Side-chain changes in a minibinder against a Rieske domain-containing protein

The target is a Rieske domain-containing protein from Candidatus Marsarchaeota group 2.

Target sequence: MLTWVRLCSLRELEDGKPKGFNVRGRDLVALRVGSMVYVCDRWCTHEQGDMGMGWVEGTVITCPDHGSQFDLAKGGKNVLGPDGEPAGSVADLHVFDVRVEGAEVNVDI

Starting binder sequence: QRRRRRATAAKFRRKLARMPLAMIEHMLRKTAQRIRRLERRLARSRRRGGGSRRRTRRLERKLANARQVYRLLLEARRRKLRQ

The predicted pose of the binder on its target:
Amino acid sequence: MLTWVRLCSLRELEDGKPKGFNVRGRDLVALRVGSMVYVCDRWCTHEQGDMGMGWVEGTVITCPDHGSQFDLAKGGKNVLGPDGEPAGSVADLHVFDVRVEGAEVNVDI
Amino acid sequence: QRRRRRATAAKFRRKLARMPLAMIEHMLRKTAQRIRRLERRLARSRRRGGGSRRRTRRLERKLANARQVYRLLLEARRRKLRQ
């Protein structure tokens, strides 16, 4: 499905700092890691914690509410569950396809 | 097949050491709320009588894990306040 929409300018993204967006009624978070940009759903799959307020190490983002962790470079795979529960104890965070063209970040939603 | 590594207290403690104080304090508030909710659910599960031992044990494990997380968050906050 070809539903590419403009998300933001690359200059709006600070390396390693997640930023929230609403595009076409979808709440999203973008994360820049070096030359890569990842885009995922804003709301944690556990209890809707705001991933835009999450803590980031590399490509792994930690939900601020109960510490669920998702690896955005691995399709949003849950790598640590809430309250220290094992990987896979909550659903993976949905990750969208991204194209960076010039200074523009586009997402396929 | 390789076994998936489980998260450990040591791994979690290392991640907490790198987090900002404000995030630690936020997580403390959310974890305290979750502990209270789990305590209420567990009390209800125990009152129903013997029909749900599996649910009660699951709630007990979740509560124990949440309490351990809370303790580690307090430890991390204390370390940051001393620095």
């Amino acid at each position: 499905m070809l539903t590419w929409v403009r998300l933001c300018s690359l200059r709006e993204l600070e390396d390693g700092k997640p930023k929230g967006f609403n595009v076409r009624g979808r709440d999203l978070v973008a994360l820049r890691v070096g030359s890569m940009v990842y885009v995922c759903d804003r709301w944690c799959t556990h209890e809707q914690g705001d991933m835009g307020m999450g803590w980031v190490e590399g490509t792994v983002i930690t939900c601020p509410d109960h510490g669920s962790q998702f690896d955005l470079a691995k399709g949003g795979k849950n790598v640590l569950g809430p309250d220290g529960e094992p990987a896979g104890s909550v659903a993976d965070l949905h990750v969208f396809d991204v194209r960076v063209e010039g200074a523009e970040v586009n997402v396929d939603i | 097949q390789r076994r998936r590594r489980r998260a450990t207290a040591a791994k979690f403690r290392r991640k907490l050491a790198r987090m900002p104080l404000a995030m630690i304090e936020h997580m403390l508030r959310k974890t305290a709320q979750r502990i209270r909710r789990l305590e209420r659910r567990l009390a209800r599960s125990r009152r129903r009588g013997g029909g749900s031992r599996r649910r009660t044990r699951r709630l007990e494990r979740k509560l124990a894990n949440a309490r351990q997380v809370y303790r580690l968050l307090l430890e991390a906050r204390r370390r940051k306040l001393r620095q």

All structures and binding effects described here are computed, not measured.

Step 1. What does N65->A, in helix 3 of the starting binder, do to binding?

Prediction: Computed binding goes down. The binder's N65 hydrogen bonds to target E85, and alanine has no amide to do the same. Losing that bond may explain the drop, although the variant cannot be placed reliably on the target. The starting design remains the current lead.

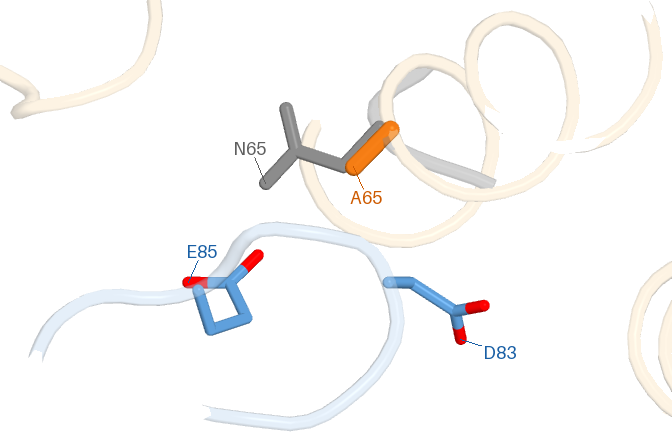
N65->A is shown beside target D83 and E85, with the old side chain in gray, the new one in orange and target residues in blue. These views use one predicted model apiece and draw its polar contacts as dashes; the discussion ignores those that don't recur across predictions.

Step 2. How does the binder fare with M23->V in helix 2?

Prediction: It is expected to be a weaker binder. M23 lies against target W55, T62 and P64, and a short, branched valine probably cannot span that surface. The variant's binding geometry is uncertain, so this remains an inference. Methionine stays.

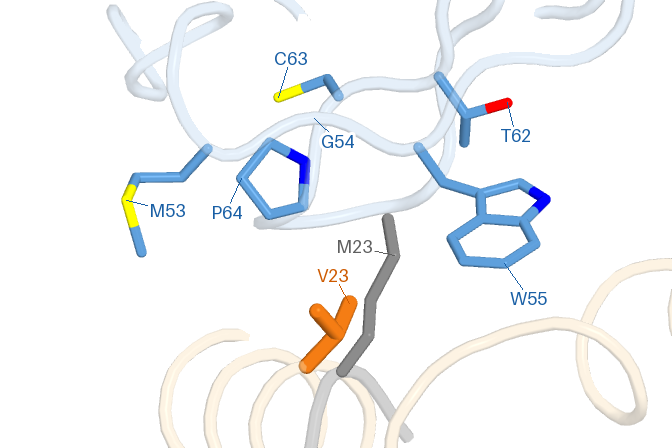
M23->V is shown with nearby target residues, including W55, T62 and P64.

Step 3. What follows from M19->K, in the loop between the binder's first two helices?

Prediction: Predicted affinity is lower. M19 rests on the aromatic ring of target W55. Lysine is similar in length, but its charged tip may suit that surface less well than methionine's nonpolar end. No dependable bound arrangement emerges for the variant, and it is set aside.

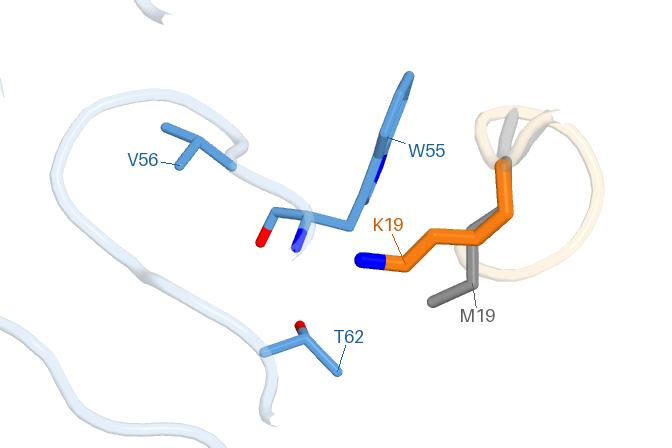
M19->K is laid onto the earlier design's pose, near target W55, V56 and T62.

Step 4. What is the effect of V69->A in the binder's helix 3?

Prediction: Computed binding goes up sharply. Valine and alanine both sit against target D83, and differences appear in helix 2: binder M27 gains contact with target G67 and binder K30 with target H66, while binder M23 loses target P64. The smaller side chain may let the binder settle more closely against these target residues. This variant becomes the current lead.

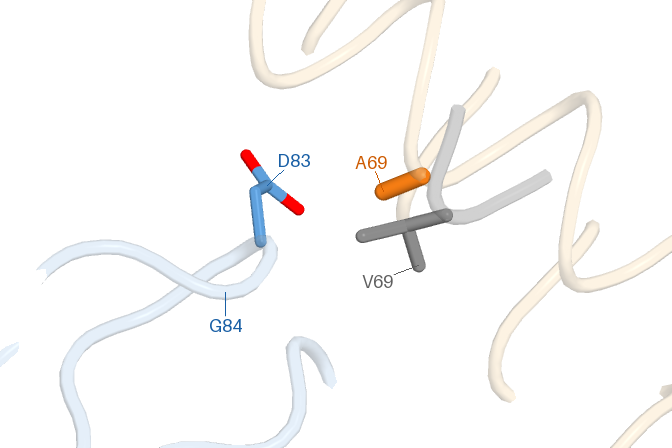
V69->A is shown next to target D83 and G84.

Step 5. Does T56->S, also in helix 3, change how the current lead binds?

Prediction: Predicted affinity is essentially unchanged. Neither threonine nor serine keeps a steady contact with the target, so the lost methyl group probably matters little to the interface. The substitution is not carried forward.

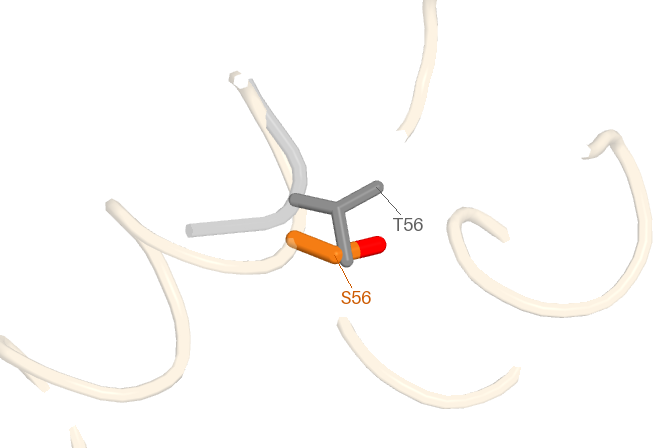
T56->S is shown with no target residue close enough to be drawn.

Step 6. What happens with R34->L in the binder's helix 2?

Prediction: The substitution is predicted to be severely damaging. R34 forms salt bridges with target E47 and D83, hydrogen bonds to target H46, and lies against both H46 and H66. Leucine supplies neither the charge nor the hydrogen-bond donors that this acidic, polar site appears to need. How the variant would sit on the target is unclear, and arginine is kept.

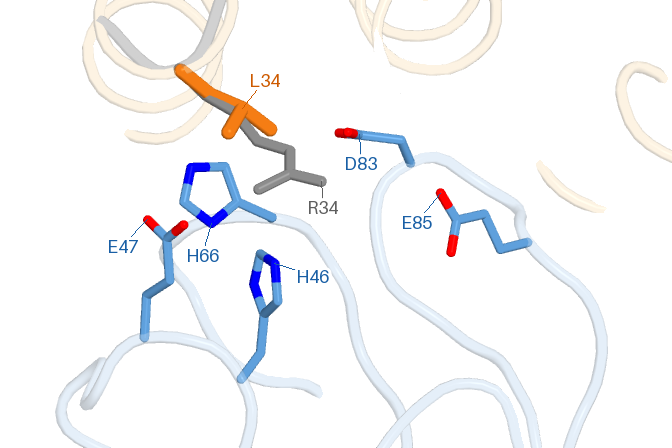
R34->L is laid onto the earlier design's pose, among target H46, E47, H66, D83 and E85.

Step 7. How does binding respond to R5->P, near the start of the binder's helix 1?

Prediction: Computed binding holds about level. Neither residue has a lasting contact with the target. Proline often disrupts helices, but it is more easily accommodated in the first turn, which may be why it costs so little here. The current lead keeps R5.

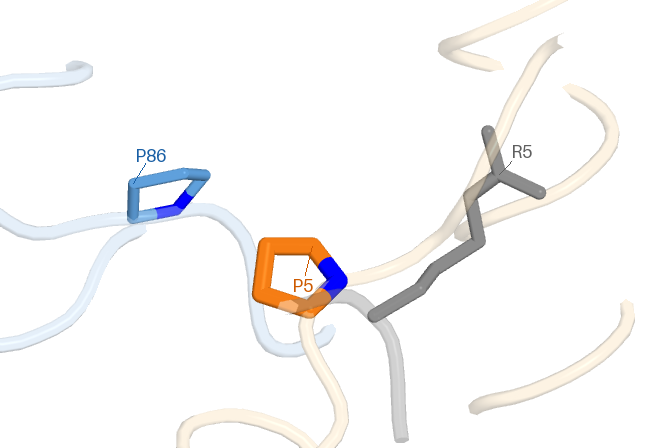
R5->P is shown with target P86.

Step 8. What comes of K30->R in the binder's helix 2?

Prediction: The exchange is computed to be unfavorable. Like lysine, arginine contacts target D65 and H66, forms a salt bridge with D65 and has a backbone hydrogen bond with H66. The contacts therefore do not explain the loss. Lysine stays.

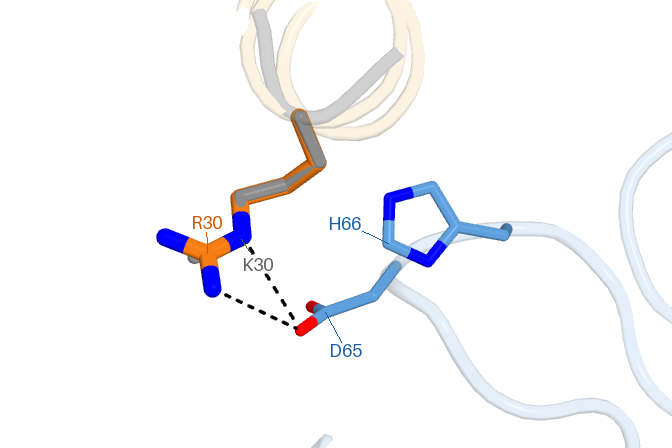
K30->R is shown beside target D65 and H66.

Step 9. How does M19->V in the binder's loop compare with the current lead?

Prediction: This variant is expected to be a weaker binder. Valine still touches target W55, but binder P20 no longer does, and binder F12 and K15 lose their packing against target G84 and Q69, respectively. New contacts from binder M27 to target W55, and from binder R34 to target P82 and E85, apparently do not compensate. The shorter side chain may shift how the binder sits, and M19 is retained.

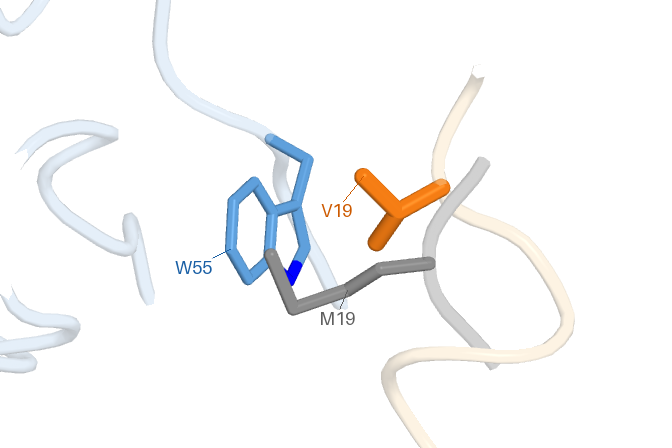
M19->V is shown with target W55.

Step 10. What does R34->T do in the binder's helix 2?

Prediction: Predicted affinity is far lower. Threonine hydrogen bonds to target H66, but arginine's salt bridges to target E47 and D83 and its bond to target H46 are gone. Elsewhere, binder M27 loses target H66, while binder T8 and N65 form new interactions with target E85. Taken with the leucine result, this suggests that the site needs reach and positive charge, which a small polar group cannot replace. R34 stays.

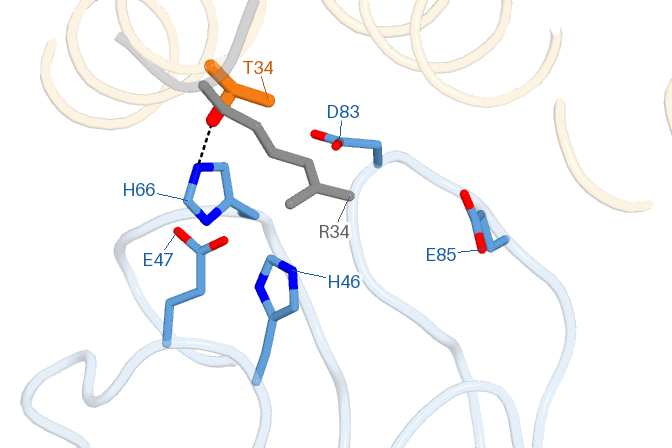
R34->T is shown among target H46, E47, H66, D83 and E85.

Step 11. What is the result of T31->Y, in the same binder helix?

Prediction: Computed binding goes down. Threonine only grazes target D65, H66 and D83. Tyrosine presses against H66 and D83, hydrogen bonds to their backbones and also bonds to the D83 side chain. Binder M19 gains contact with target T62 and binder N65 bonds to target E85, while binder F12 loses target G84. These mostly added contacts do not account for the decline, though the large ring may crowd the site. The substitution is dropped.

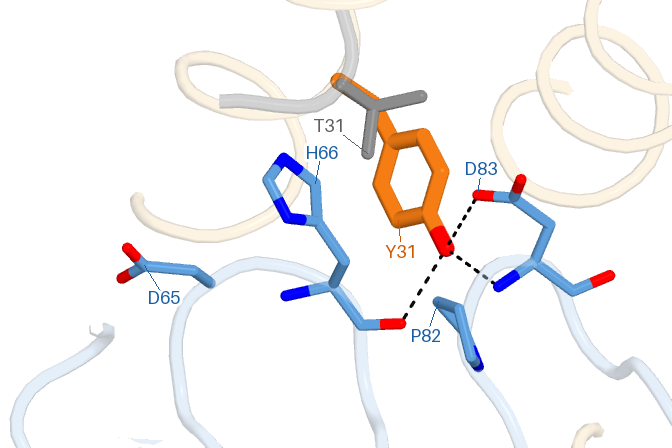
T31->Y is shown with target D65, H66, P82 and D83.

Step 12. Where does M19->A in the loop leave the binder?

Prediction: It is expected to be a much weaker binder. Alanine makes no stable contact with target W55. Binder K15 now touches W55 and binder R34 pairs with target E85, but R34 loses its hydrogen bond to target H46, and binder M27 loses target H66 and G67. Together with lysine and valine, alanine suggests that position 19 needs both length and nonpolar character. The current lead is unchanged.

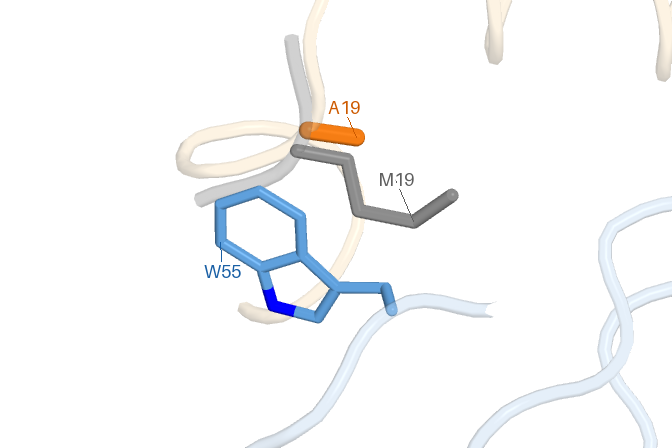
M19->A is shown with target W55.

Step 13. How does R18->Y in the binder's helix 1 affect binding?

Prediction: The substitution is predicted to be tolerated, with no clear gain or loss. Arginine's salt bridge to target E57 disappears, tyrosine only brushes target W55 and E57, and binder M19 picks up target T62. Either that salt bridge contributes little or the new packing offsets its loss. R18 remains.

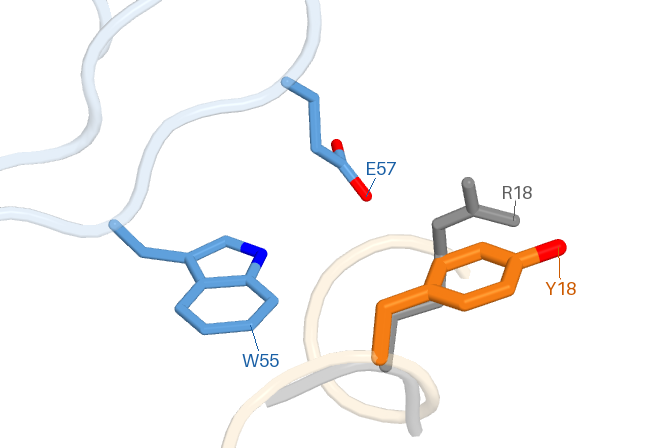
R18->Y is shown near target W55 and E57.

Step 14. What does N65->A in helix 3 do now that the binder carries A69?

Prediction: This time computed binding stays about the same. In the current lead, N65 simply rests against target E85, without the hydrogen bond it has in the starting design, and alanine makes glancing contact with target D83 and E85. There is probably less to lose than in step 1, an example of how a substitution's effect can depend on the rest of the design. N65 is kept.

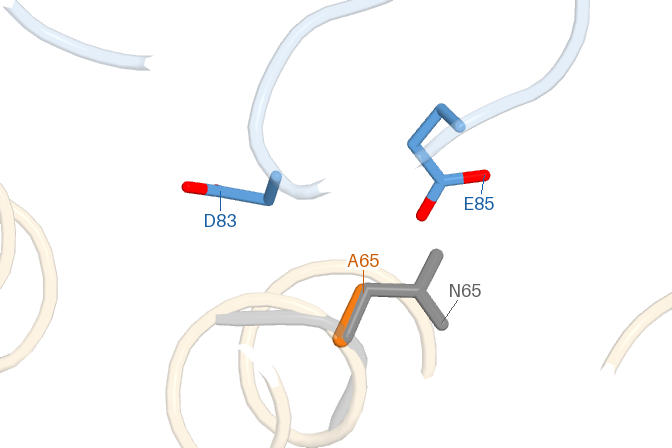
N65->A is shown beside target D83 and E85.

Step 15. What happens with K15->R in the binder's helix 1?

Prediction: The swap is computed to be roughly neutral. Lysine lies against target T62 and Q69 and hydrogen bonds to the backbone of target G67. Arginine directs both its packing and its hydrogen bonding to Q69, while binder F12 loses target G84. One polar contact seems to stand in for another, and the current lead keeps lysine.

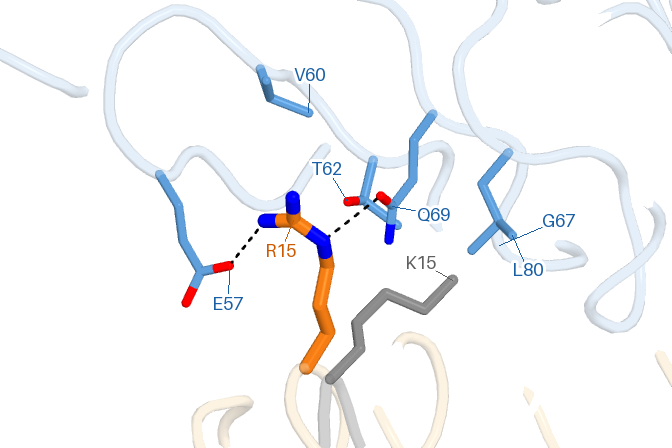
K15->R is shown with surrounding target residues, including E57, T62, G67 and Q69.

Step 16. How does the binder fare with T8->S in helix 1?

Prediction: Predicted affinity is much higher. Threonine sits against target G84, whereas serine meets target P86. Binder R4 now also contacts P86 and hydrogen bonds to the backbone of target A87, and binder K11 reaches target L80. Removing a methyl group may allow helix 1 to lie more closely along this stretch of the target. This variant becomes the current lead.

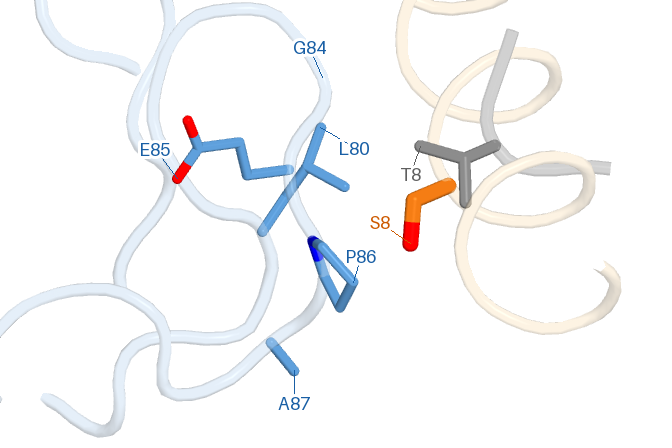
T8->S is shown with target L80, G84, E85, P86 and A87.

The best design overall carries T8->S/V69->A and is expected to be a much stronger binder than the starting design. Its interface is modelled with confidence.

Final binder sequence: QRRRRRASAAKFRRKLARMPLAMIEHMLRKTAQRIRRLERRLARSRRRGGGSRRRTRRLERKLANARQAYRLLLEARRRKLRQ

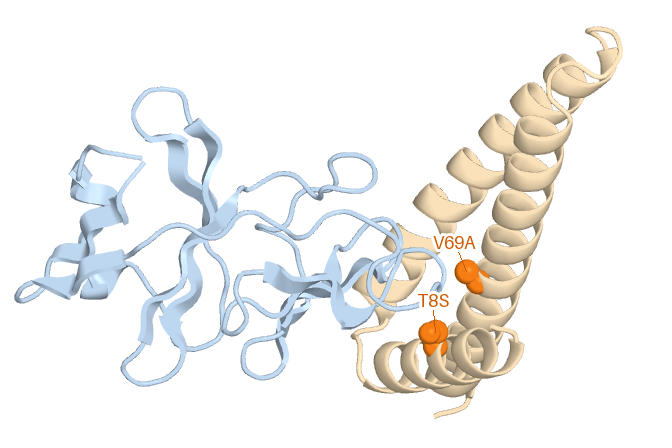
The whole final complex is shown with the target in pale blue, the binder in pale orange and the side chains changed by T8->S/V69->A as orange spheres.

The predictions favor a binder anchored by both charge and nonpolar packing. Binder position 34 calls for a long, positive side chain, with arginine linking target E47, D83 and H46. Positions 19 and 23 call for long, nonpolar side chains over target W55, and methionine fares best among those tried. At position 30, beside target D65 and H66, lysine is preferred to arginine. Small residues are favored facing the target loop from D83 to A87: serine at binder position 8 and alanine at 69 each bring a large predicted gain, apparently by letting other binder residues engage.

There is more latitude at binder positions 5, 15, 18 and 56 for the substitutions tried, while N65 seems worth keeping when it hydrogen bonds to target E85, as it does in the final design. The predictions argue against a shorter, uncharged residue at binder position 34, against shortening the methionines at 19 and 23 or putting lysine at 19, and against a bulky tyrosine at 31, even though it adds contacts.